Designing a minibinder against a phage protein

How can a small helical protein settle against a surface where long, charged lysines and arginines mingle with nonpolar side chains and polar backbone groups? That is the problem posed by this target, a phage protein from Gammaproteobacteria. All structures and binding effects here come from computational prediction, with none measured in a laboratory.

Target sequence: MTSILSSLKVIARPKIEPKPPIIGKRLRLIEKLDEQLAIAQAMLDGQPFEAYRDKKVTDPETGEKKVVRKRKAVRPWYFDDKEHYFFEIRVGFKAMEIDKGKTAIDVGDKTQLPVVINAIIKAVEAGELDQQIIQSKPEKPSKPKEPKKTA

Starting binder, 86 residues: GPSEEEFRRILELLRRKARRFRREYIREEGLSPDQIEVFDEILRDASEYRVRGLGMSFDDAKSEQNLDWFFDDVRDEADQYFEENR

Structure prediction before any mutation:
Amino acid sequence: MTSILSSLKVIARPKIEPKPPIIGKRLRLIEKLDEQLAIAQAMLDGQPFEAYRDKKVTDPETGEKKVVRKRKAVRPWYFDDKEHYFFEIRVGFKAMEIDKGKTAIDVGDKTQLPVVINAIIKAVEAGELDQQIIQSKPEKPSKPKEPKKTA
Amino acid sequence: GPSEEEFRRILELLRRKARRFRREYIREEGLSPDQIEVFDEILRDASEYRVRGLGMSFDDAKSEQNLDWFFDDVRDEADQYFEENR
Repeated sequence: MTSILSSLKVIARPKIEPKPPIIGKRLRLIEKLDEQLAIAQAMLDGQPFEAYRDKKVTDPETGEKKVVRKRKAVRPWYFDDKEHYFFEIRVGFKAMEIDKGKTAIDVGDKTQLPVVINAIIKAVEAGELDQQIIQSKPEKPSKPKEPKKTA
Repeated sequence: GPSEEEFRRILELLRRKARRFRREYIREEGLSPDQIEVFDEILRDASEYRVRGLGMSFDDAKSEQNLDWFFDDVRDEADQYFEENR
């Protein structure tokens, strides 16, 4: 009598390490950098930049919930001084410190913005900014801590 | 340079301008009381950074475009936080 299961390797559930959290953080930053690439390109083309997000709203007549597109205001991460451009990577509301005390990338002419932004995307993909991403994570508001009595 | 009193007045103006945004985000996302506390911390930290770190002026806090940029930044950060923490 042959058992079908005897031809299979039945094992205990293997212990599999979860993906490092940094992978998701890289992807989120790349999504933001893709937006920055698009707004920079729109500026170079002399076109307005428009972006949208889905927003849940309740129909006032029926009470039904629906999804509508709402305009999204994307702030450019680039800025200039007399047409000399700079770029700062944002994580949350703060400029990322690429090196200690250094947040800005010197771009030069505005036509170099797409080149610089693409290079940053490649650096993020390669893991070159992982430490900076971790250091820039927004702090979770603290719950009341058990107070340490002072002697 | 700006004084601590000036910073506080700009922060108060920004807080008043943010009341509608705050109310709508809380309602749309269905935030619990604990989540509202987190959202308010995010909003406060963002406000402090824009005023003290980036030098937001009274004129900046009155600008509809700057406010739209500010609120969009806060929404993105809050959305990320709540996605990452359930």

Each step alters the running best and is compared with it. Residues belong to the binder unless identified as the target's.

Problem. Glu24 to Gln changes a helix 1 residue with no steady partner. Asp76 to Tyr, in helix 4, replaces salt bridges to target Lys32 and Arg53. What follows?

Solution. Predicted binding is essentially unchanged, so the start remains the running best. Gln24 grazes target Lys70, while Tyr76 lies against target Arg28, Lys32, Val91 and Gly92 and hydrogen-bonds to the target's Arg90 backbone. These contacts may offset the lost bridges.

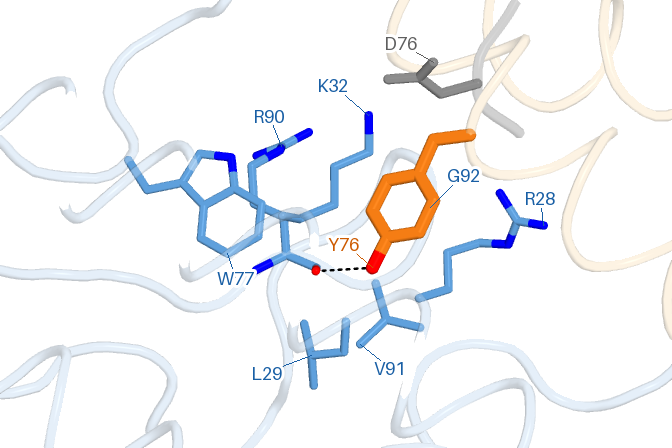
Asp76 to Tyr near target Arg28, Lys32 and Arg90, with the old side chain gray, the new orange and target residues blue. Here and below, any dashes link polar atoms that lie close in one sampled model; the text goes by what most predictions agree on, which may be fewer bonds.

Problem. In helix 4, Asn66 to Glu accompanies Asp72 to Ser. Asn66 has no steady contact, while Asp72 bridges to target Arg53 and touches target Ala73. How does the pair fare?

Solution. Predicted binding is greatly improved, making this the running best. Glu66 and Asp73 gain salt bridges to target Arg75, and Ser72 hydrogen-bonds to the target's Arg53 and Ala73 backbone. Either substitution could be responsible.

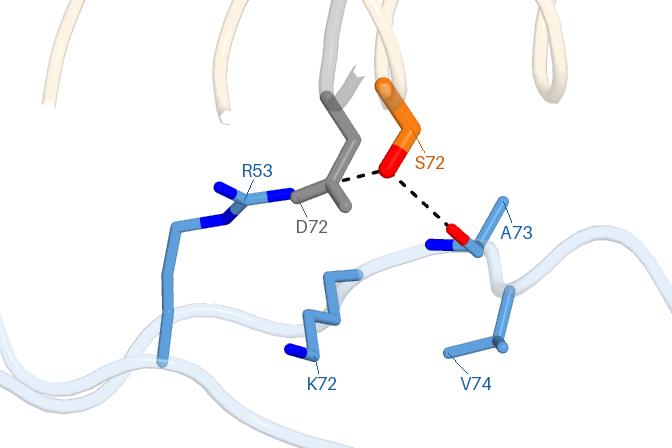
Asp72 to Ser beside target Arg53 and Ala73.

Problem. Trp69, in helix 4, rests on target Ala73, Arg75 and Pro76 and hydrogen-bonds to the target's Val74 backbone. What does Trp69 to Leu do?

Solution. The predicted effect is negative. Leucine touches target Ala73, Val74 and Arg75 but loses the proline contact and hydrogen bond, suggesting that the broad indole ring fits better.

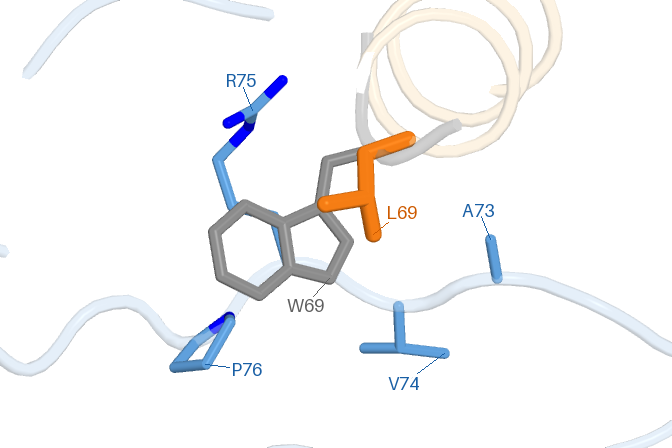
Trp69 to Leu beside target Ala73 through Pro76.

Problem. Val38 to Leu alters a helix 2 residue without steady contacts, and Ser72 to Tyr replaces the hydrogen-bond partner of target Arg53 and Ala73. What happens?

Solution. Predicted affinity is lower. Leu38 finds no partner, while Tyr72 lies against target Lys72, Ala73 and Val74 without serine's hydrogen bonds. The ring may be too bulky here.

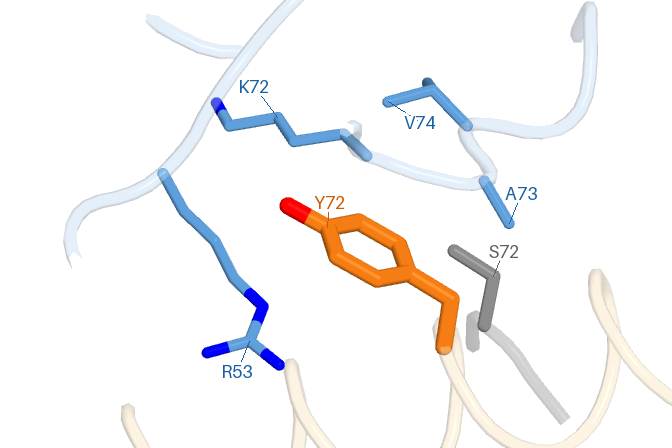
Ser72 to Tyr near target Arg53, Lys72 and Ala73.

Problem. Arg50 to Lys changes a helix 2 charge near target Arg75 and Arg90. Trp69 to Asp replaces the ring on target Ala73, Arg75 and Pro76. What is the result?

Solution. Predicted binding is sharply reduced. The binder sits differently, with Lys50 still near target Arg75 and Asp69 just brushing target Arg53 and Lys70. Losing the ring is a plausible cause, though it is not isolated.

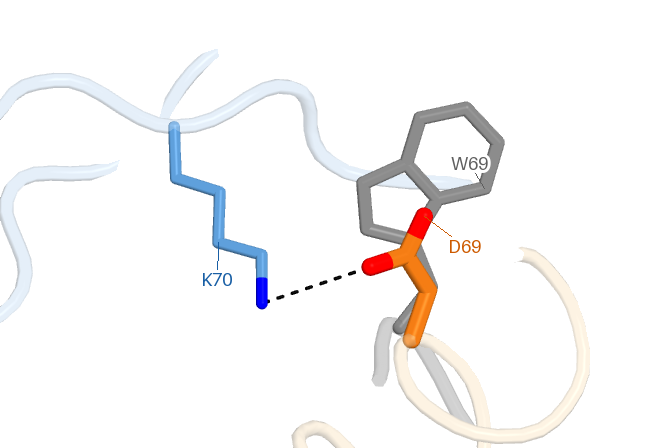
Trp69 to Asp near target Lys70, with the old binder overlaid on the new pose.

Problem. Consider Glu41 to Asp in helix 2, with Asp76 to Pro and Tyr81 to Glu in helix 4. Glu41 and Tyr81 graze target Ser142 and Lys145 respectively, while Asp76 bridges to target Lys32 and Arg53. What would you expect?

Solution. The combination is computed to be very unfavorable. No reliable placement emerges, perhaps because proline disrupts helix 4 while removing a paired charge.

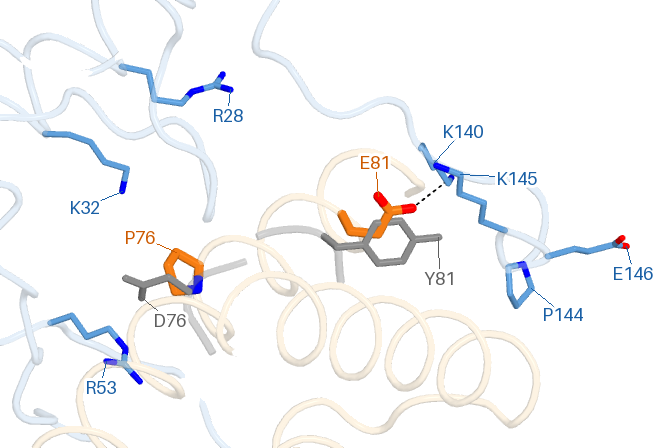
Asp76 to Pro and Tyr81 to Glu, with target Lys32, Arg53 and Lys145.

Problem. Tyr49, in helix 2, lies on target Phe93 and Lys94 and hydrogen-bonds to the target's Ala95 backbone. Tyr81 skims target Lys145. How do Tyr49 to Arg and Tyr81 to Glu fare?

Solution. Together they are predicted to diminish binding. Arg49 scarcely reaches target Phe93, and Glu81 has no steady partner. Lost aromatic packing probably contributes.

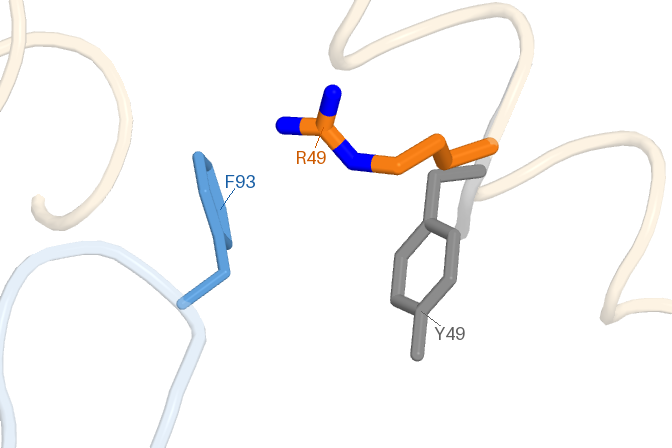
Tyr49 to Arg near target Phe93, with the old binder overlaid on the new pose.

Problem. Ser72 hydrogen-bonds to the target's Arg53 and Ala73 backbone. What does Ser72 to Asn bring?

Solution. Predicted affinity is higher, and Asn72 joins the running best. It keeps the backbone bond and packing at target Ala73 as the binder shifts and Glu84 pairs with target Lys137. Several links to target Arg53 disappear, so the contacts do not clearly explain the gain.

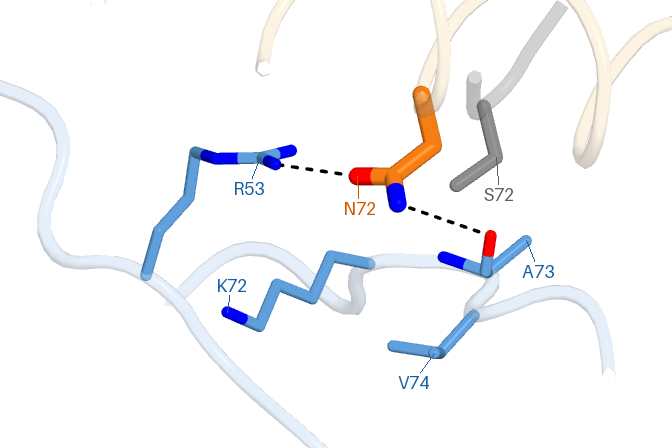
Ser72 to Asn beside target Arg53 and Ala73.

Problem. Trp69 to Glu replaces the ring on target Ala73, Arg75 and Pro76, while Gln80 to Asp changes a helix 4 contact with target Arg28. What follows?

Solution. The predicted effect is strongly negative, and the binder cannot be placed with confidence. A carboxylate is probably a poor replacement for the indole, although Asp80 may contribute.

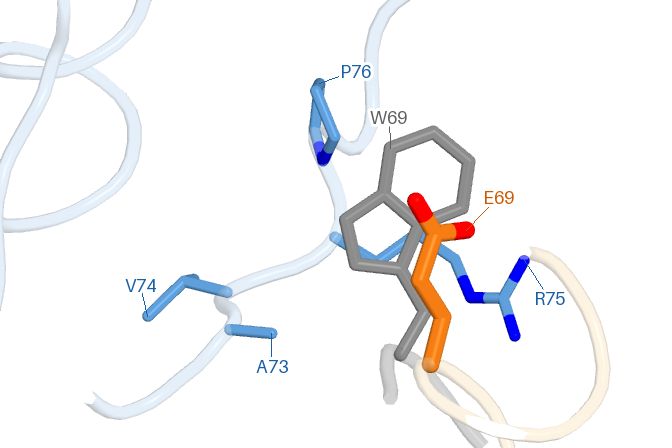
Trp69 to Glu, overlaid on the earlier pose beside target Ala73 through Pro76.

Problem. Glu41 lightly touches target Pro141. How does Glu41 to Val fare?

Solution. Predicted binding is reduced. Valine settles against that proline, but Glu84 loses its bridge to target Lys137, which may outweigh the added packing.

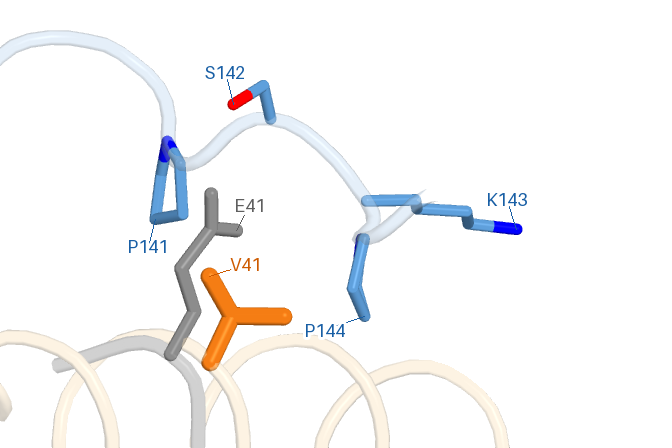
Glu41 to Val beside target Pro141 through Pro144.

Problem. The binder's own Arg75, in helix 4, lies against the similarly charged target Arg53. What does Arg75 to Tyr do?

Solution. It is computed to be unfavorable. Tyrosine keeps the packing and hydrogen-bonds to target Lys55, while Tyr49 loses its backbone bond to target Ala95. The local contacts alone do not explain the decline.

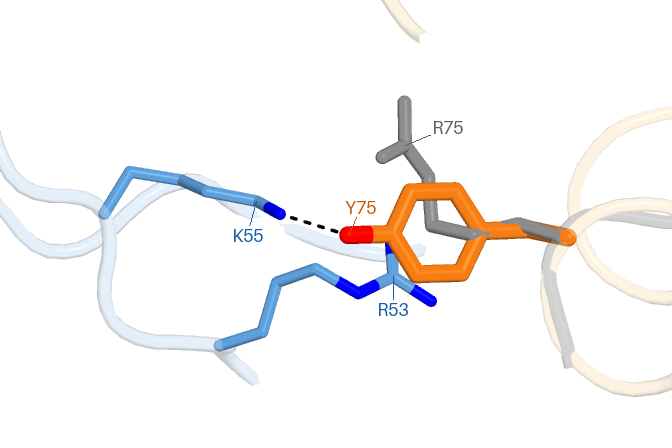
Binder Arg75 to Tyr beside target Arg53 and Lys55.

Problem. Trp69 still covers target Ala73, Arg75 and Pro76. What about Trp69 to Val?

Solution. Predicted affinity is much lower. Valine misses target Pro76, and Asp73 loses its bridge to target Arg75. This short, branched side chain seems too small to span the patch.

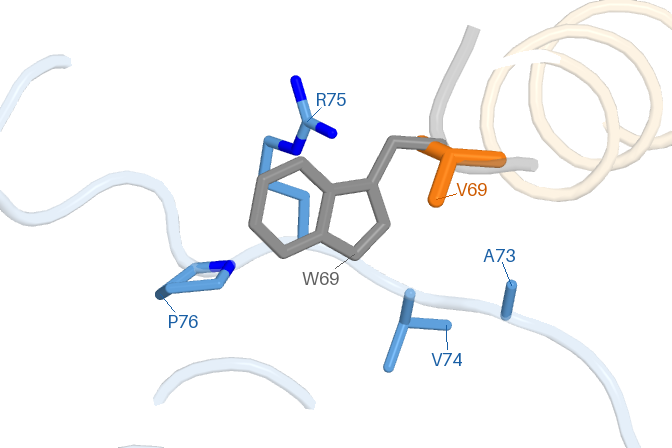
Trp69 to Val beside target Ala73 through Pro76.

Problem. This step combines Glu28 to Arg in helix 1, Trp69 to Asp and Arg75 to Leu. The old residues respectively bridge to target Lys55, cover the patch around target Pro76 and touch target Arg53. What happens?

Solution. The set is predicted to diminish binding greatly. In a different pose, Asp69 pairs with target Arg71, while binder Arg28 and Leu75 lack steady contacts. Any of the three losses could matter.

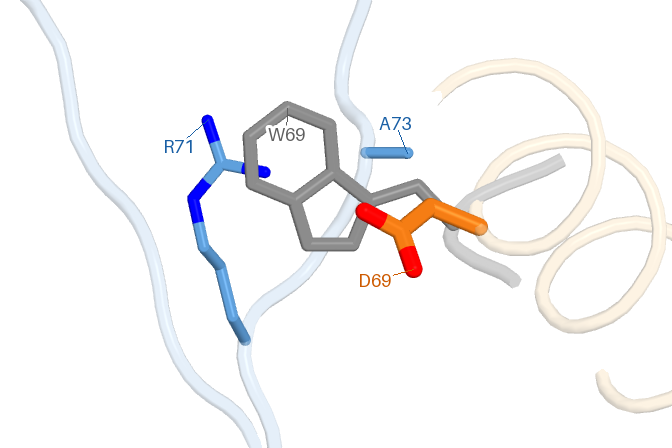
Trp69 to Asp near target Arg71 and Ala73, with the old binder overlaid on the new pose.

Problem. Tyr49 contacts target Phe93 through Ala95, Trp69 covers the patch around target Pro76, and Glu84 in helix 4 bridges to target Lys25 and Lys137. What comes of Tyr49 to Gln, Trp69 to Tyr and Glu84 to Gln?

Solution. The predicted effect is negative. Tyr69 still covers the patch, but Gln49 only skims target Phe93 and Lys94, and Gln84 forms no salt bridge. Retaining a ring at position 69 may soften the loss.

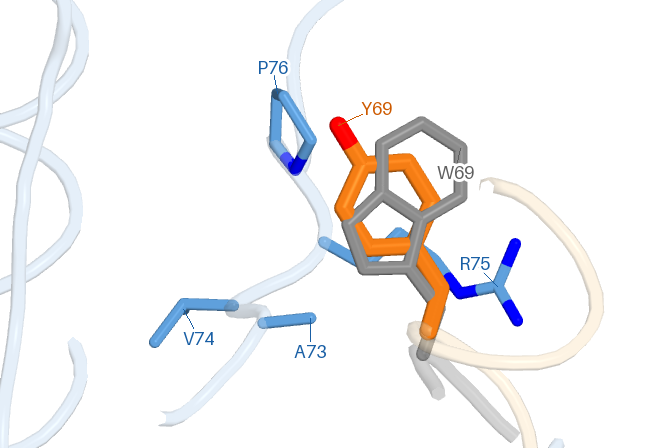
Trp69 to Tyr beside target Ala73 through Pro76.

Problem. Glu66 and Asp73, both in helix 4, pair with target Arg75. How do Glu66 to His and Asp73 to Asn fare?

Solution. Predicted binding is greatly reduced. His66 has no steady partner, and Asn73 rests on target Phe93. Both bridges vanish, suggesting that this arginine favors acidic neighbors.

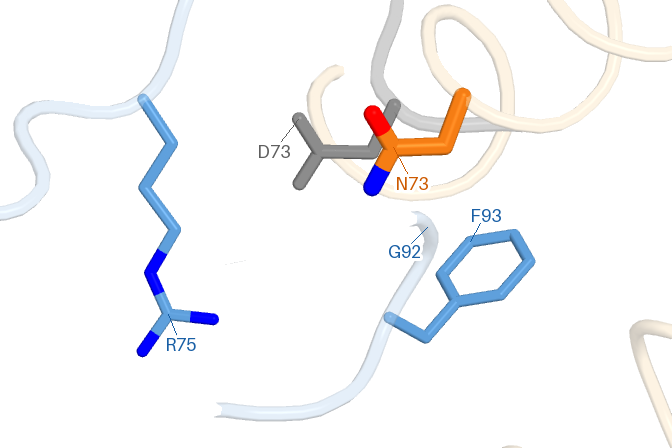
Asp73 to Asn near target Arg75, Gly92 and Phe93.

Problem. Glu41 grazes target Pro141, Trp69 covers target Ala73, Arg75 and Pro76, and Asn72 bonds to the target's Ala73 backbone. What follows Glu41 to Tyr, Trp69 to Asp and Asn72 to His?

Solution. This step is computed to be highly unfavorable and yields no dependable pose. Replacing two neighboring anchors on helix 4 may be why.

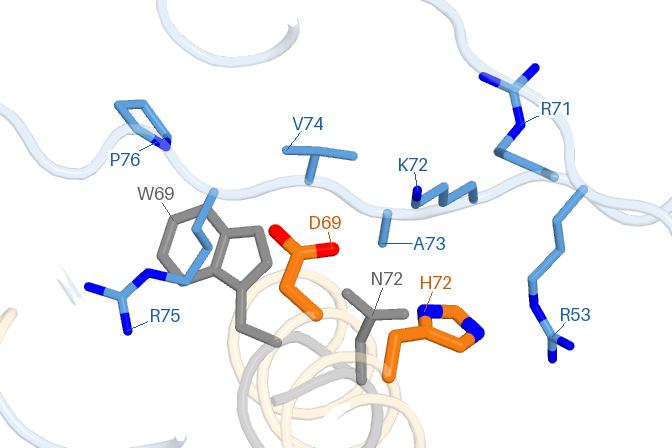
Trp69 to Asp and Asn72 to His, with target Arg53 and Arg71 through Pro76.

Problem. Leu54 in helix 2 brushes target Arg90, binder Arg75 lies against target Arg53, and Gln80 touches target Arg28. What do Leu54 to Glu, Arg75 to Glu and Gln80 to Glu do?

Solution. They are predicted to boost binding and enter the running best. Glu54 bridges to target Arg90 despite nearby target Glu88, Glu75 to target Arg53 and Lys55, and Glu80 to target Arg28 and Lys137. Better charge matching likely helps, though no single substitution can be credited.

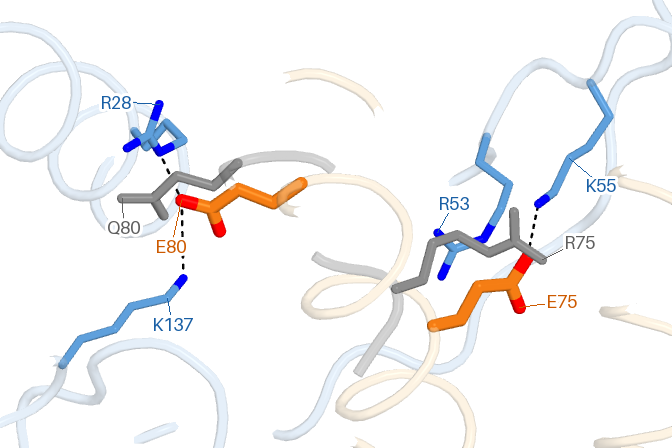
Binder Arg75 to Glu and Gln80 to Glu, with target Arg28, Arg53, Lys55 and Lys137.

Problem. Ala61, in helix 3, makes no steady target contact. Does Ala61 to Met matter?

Solution. Predicted affinity is lower. Methionine also lacks a partner, while Tyr49 loses its bond to target Ala95, so the effect is presumably indirect.

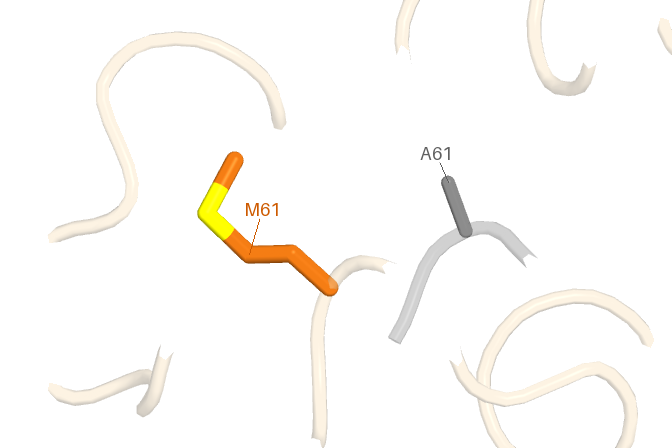
Ala61 to Met, with the old binder overlaid on the new pose and no target residue close enough to draw.

Problem. Glu29 in helix 1 pairs with target Lys55, Glu54 with target Arg90, and Glu75 with target Arg53 and Lys55. What results from Glu29 to Tyr, Glu54 to Trp and Glu75 to Thr?

Solution. The predicted effect is strongly negative. The new side chains touch target Lys55, Ala95 and Arg53 respectively, but this packing apparently cannot replace the salt bridges.

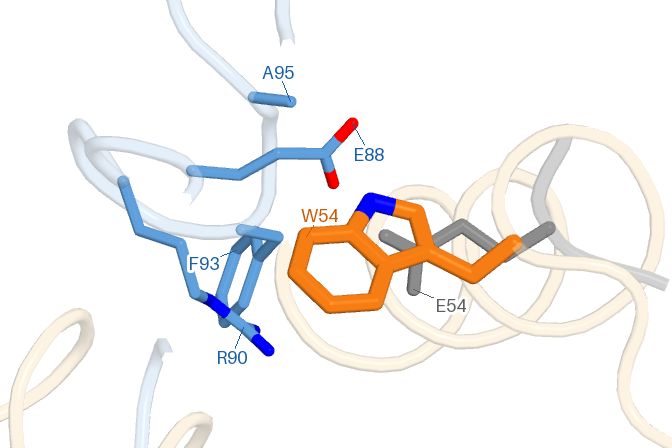
Glu54 to Trp near target Glu88, Arg90, Phe93 and Ala95.

The overall best differs from the start by carrying Glu54, Glu66, Asn72, Glu75 and Glu80. Its predicted binding is greatly improved, and its interface is modelled with confidence.

Final sequence: GPSEEEFRRILELLRRKARRFRREYIREEGLSPDQIEVFDEILRDASEYRVRGEGMSFDDAKSEQELDWFFNDVEDEADEYFEENR

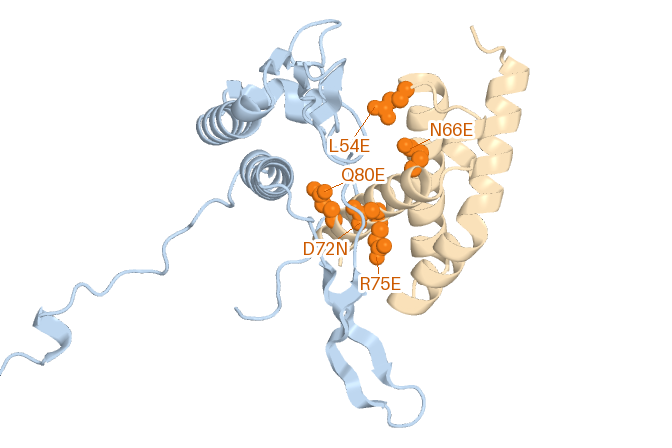
The final complex, with the target pale blue, the binder pale orange and side chains that differ from the start as orange spheres.

The predictions favor aromatic anchors surrounded by acids. Tryptophan at position 69 covers target Ala73, Arg75 and Pro76, while tyrosine at 49 engages target Phe93 through Ala95. Position 72 suits a compact, neutral polar side chain, preferably asparagine, that can bond to the target backbone. Acids at 66 and 73 meet target Arg75, those at 75, 76 and 79 meet target Arg53 and nearby lysines, and glutamates at 54 and 80 reach target Arg90 and Arg28.

The predictions disfavor shrinking or charging the aromatic anchors, placing bulk at 72 or proline in helix 4, and neutralizing several paired acids at once, although much of this evidence comes from combined substitutions. Added nonpolar character, as with Val41 or Met61, is no guarantee of better predicted binding.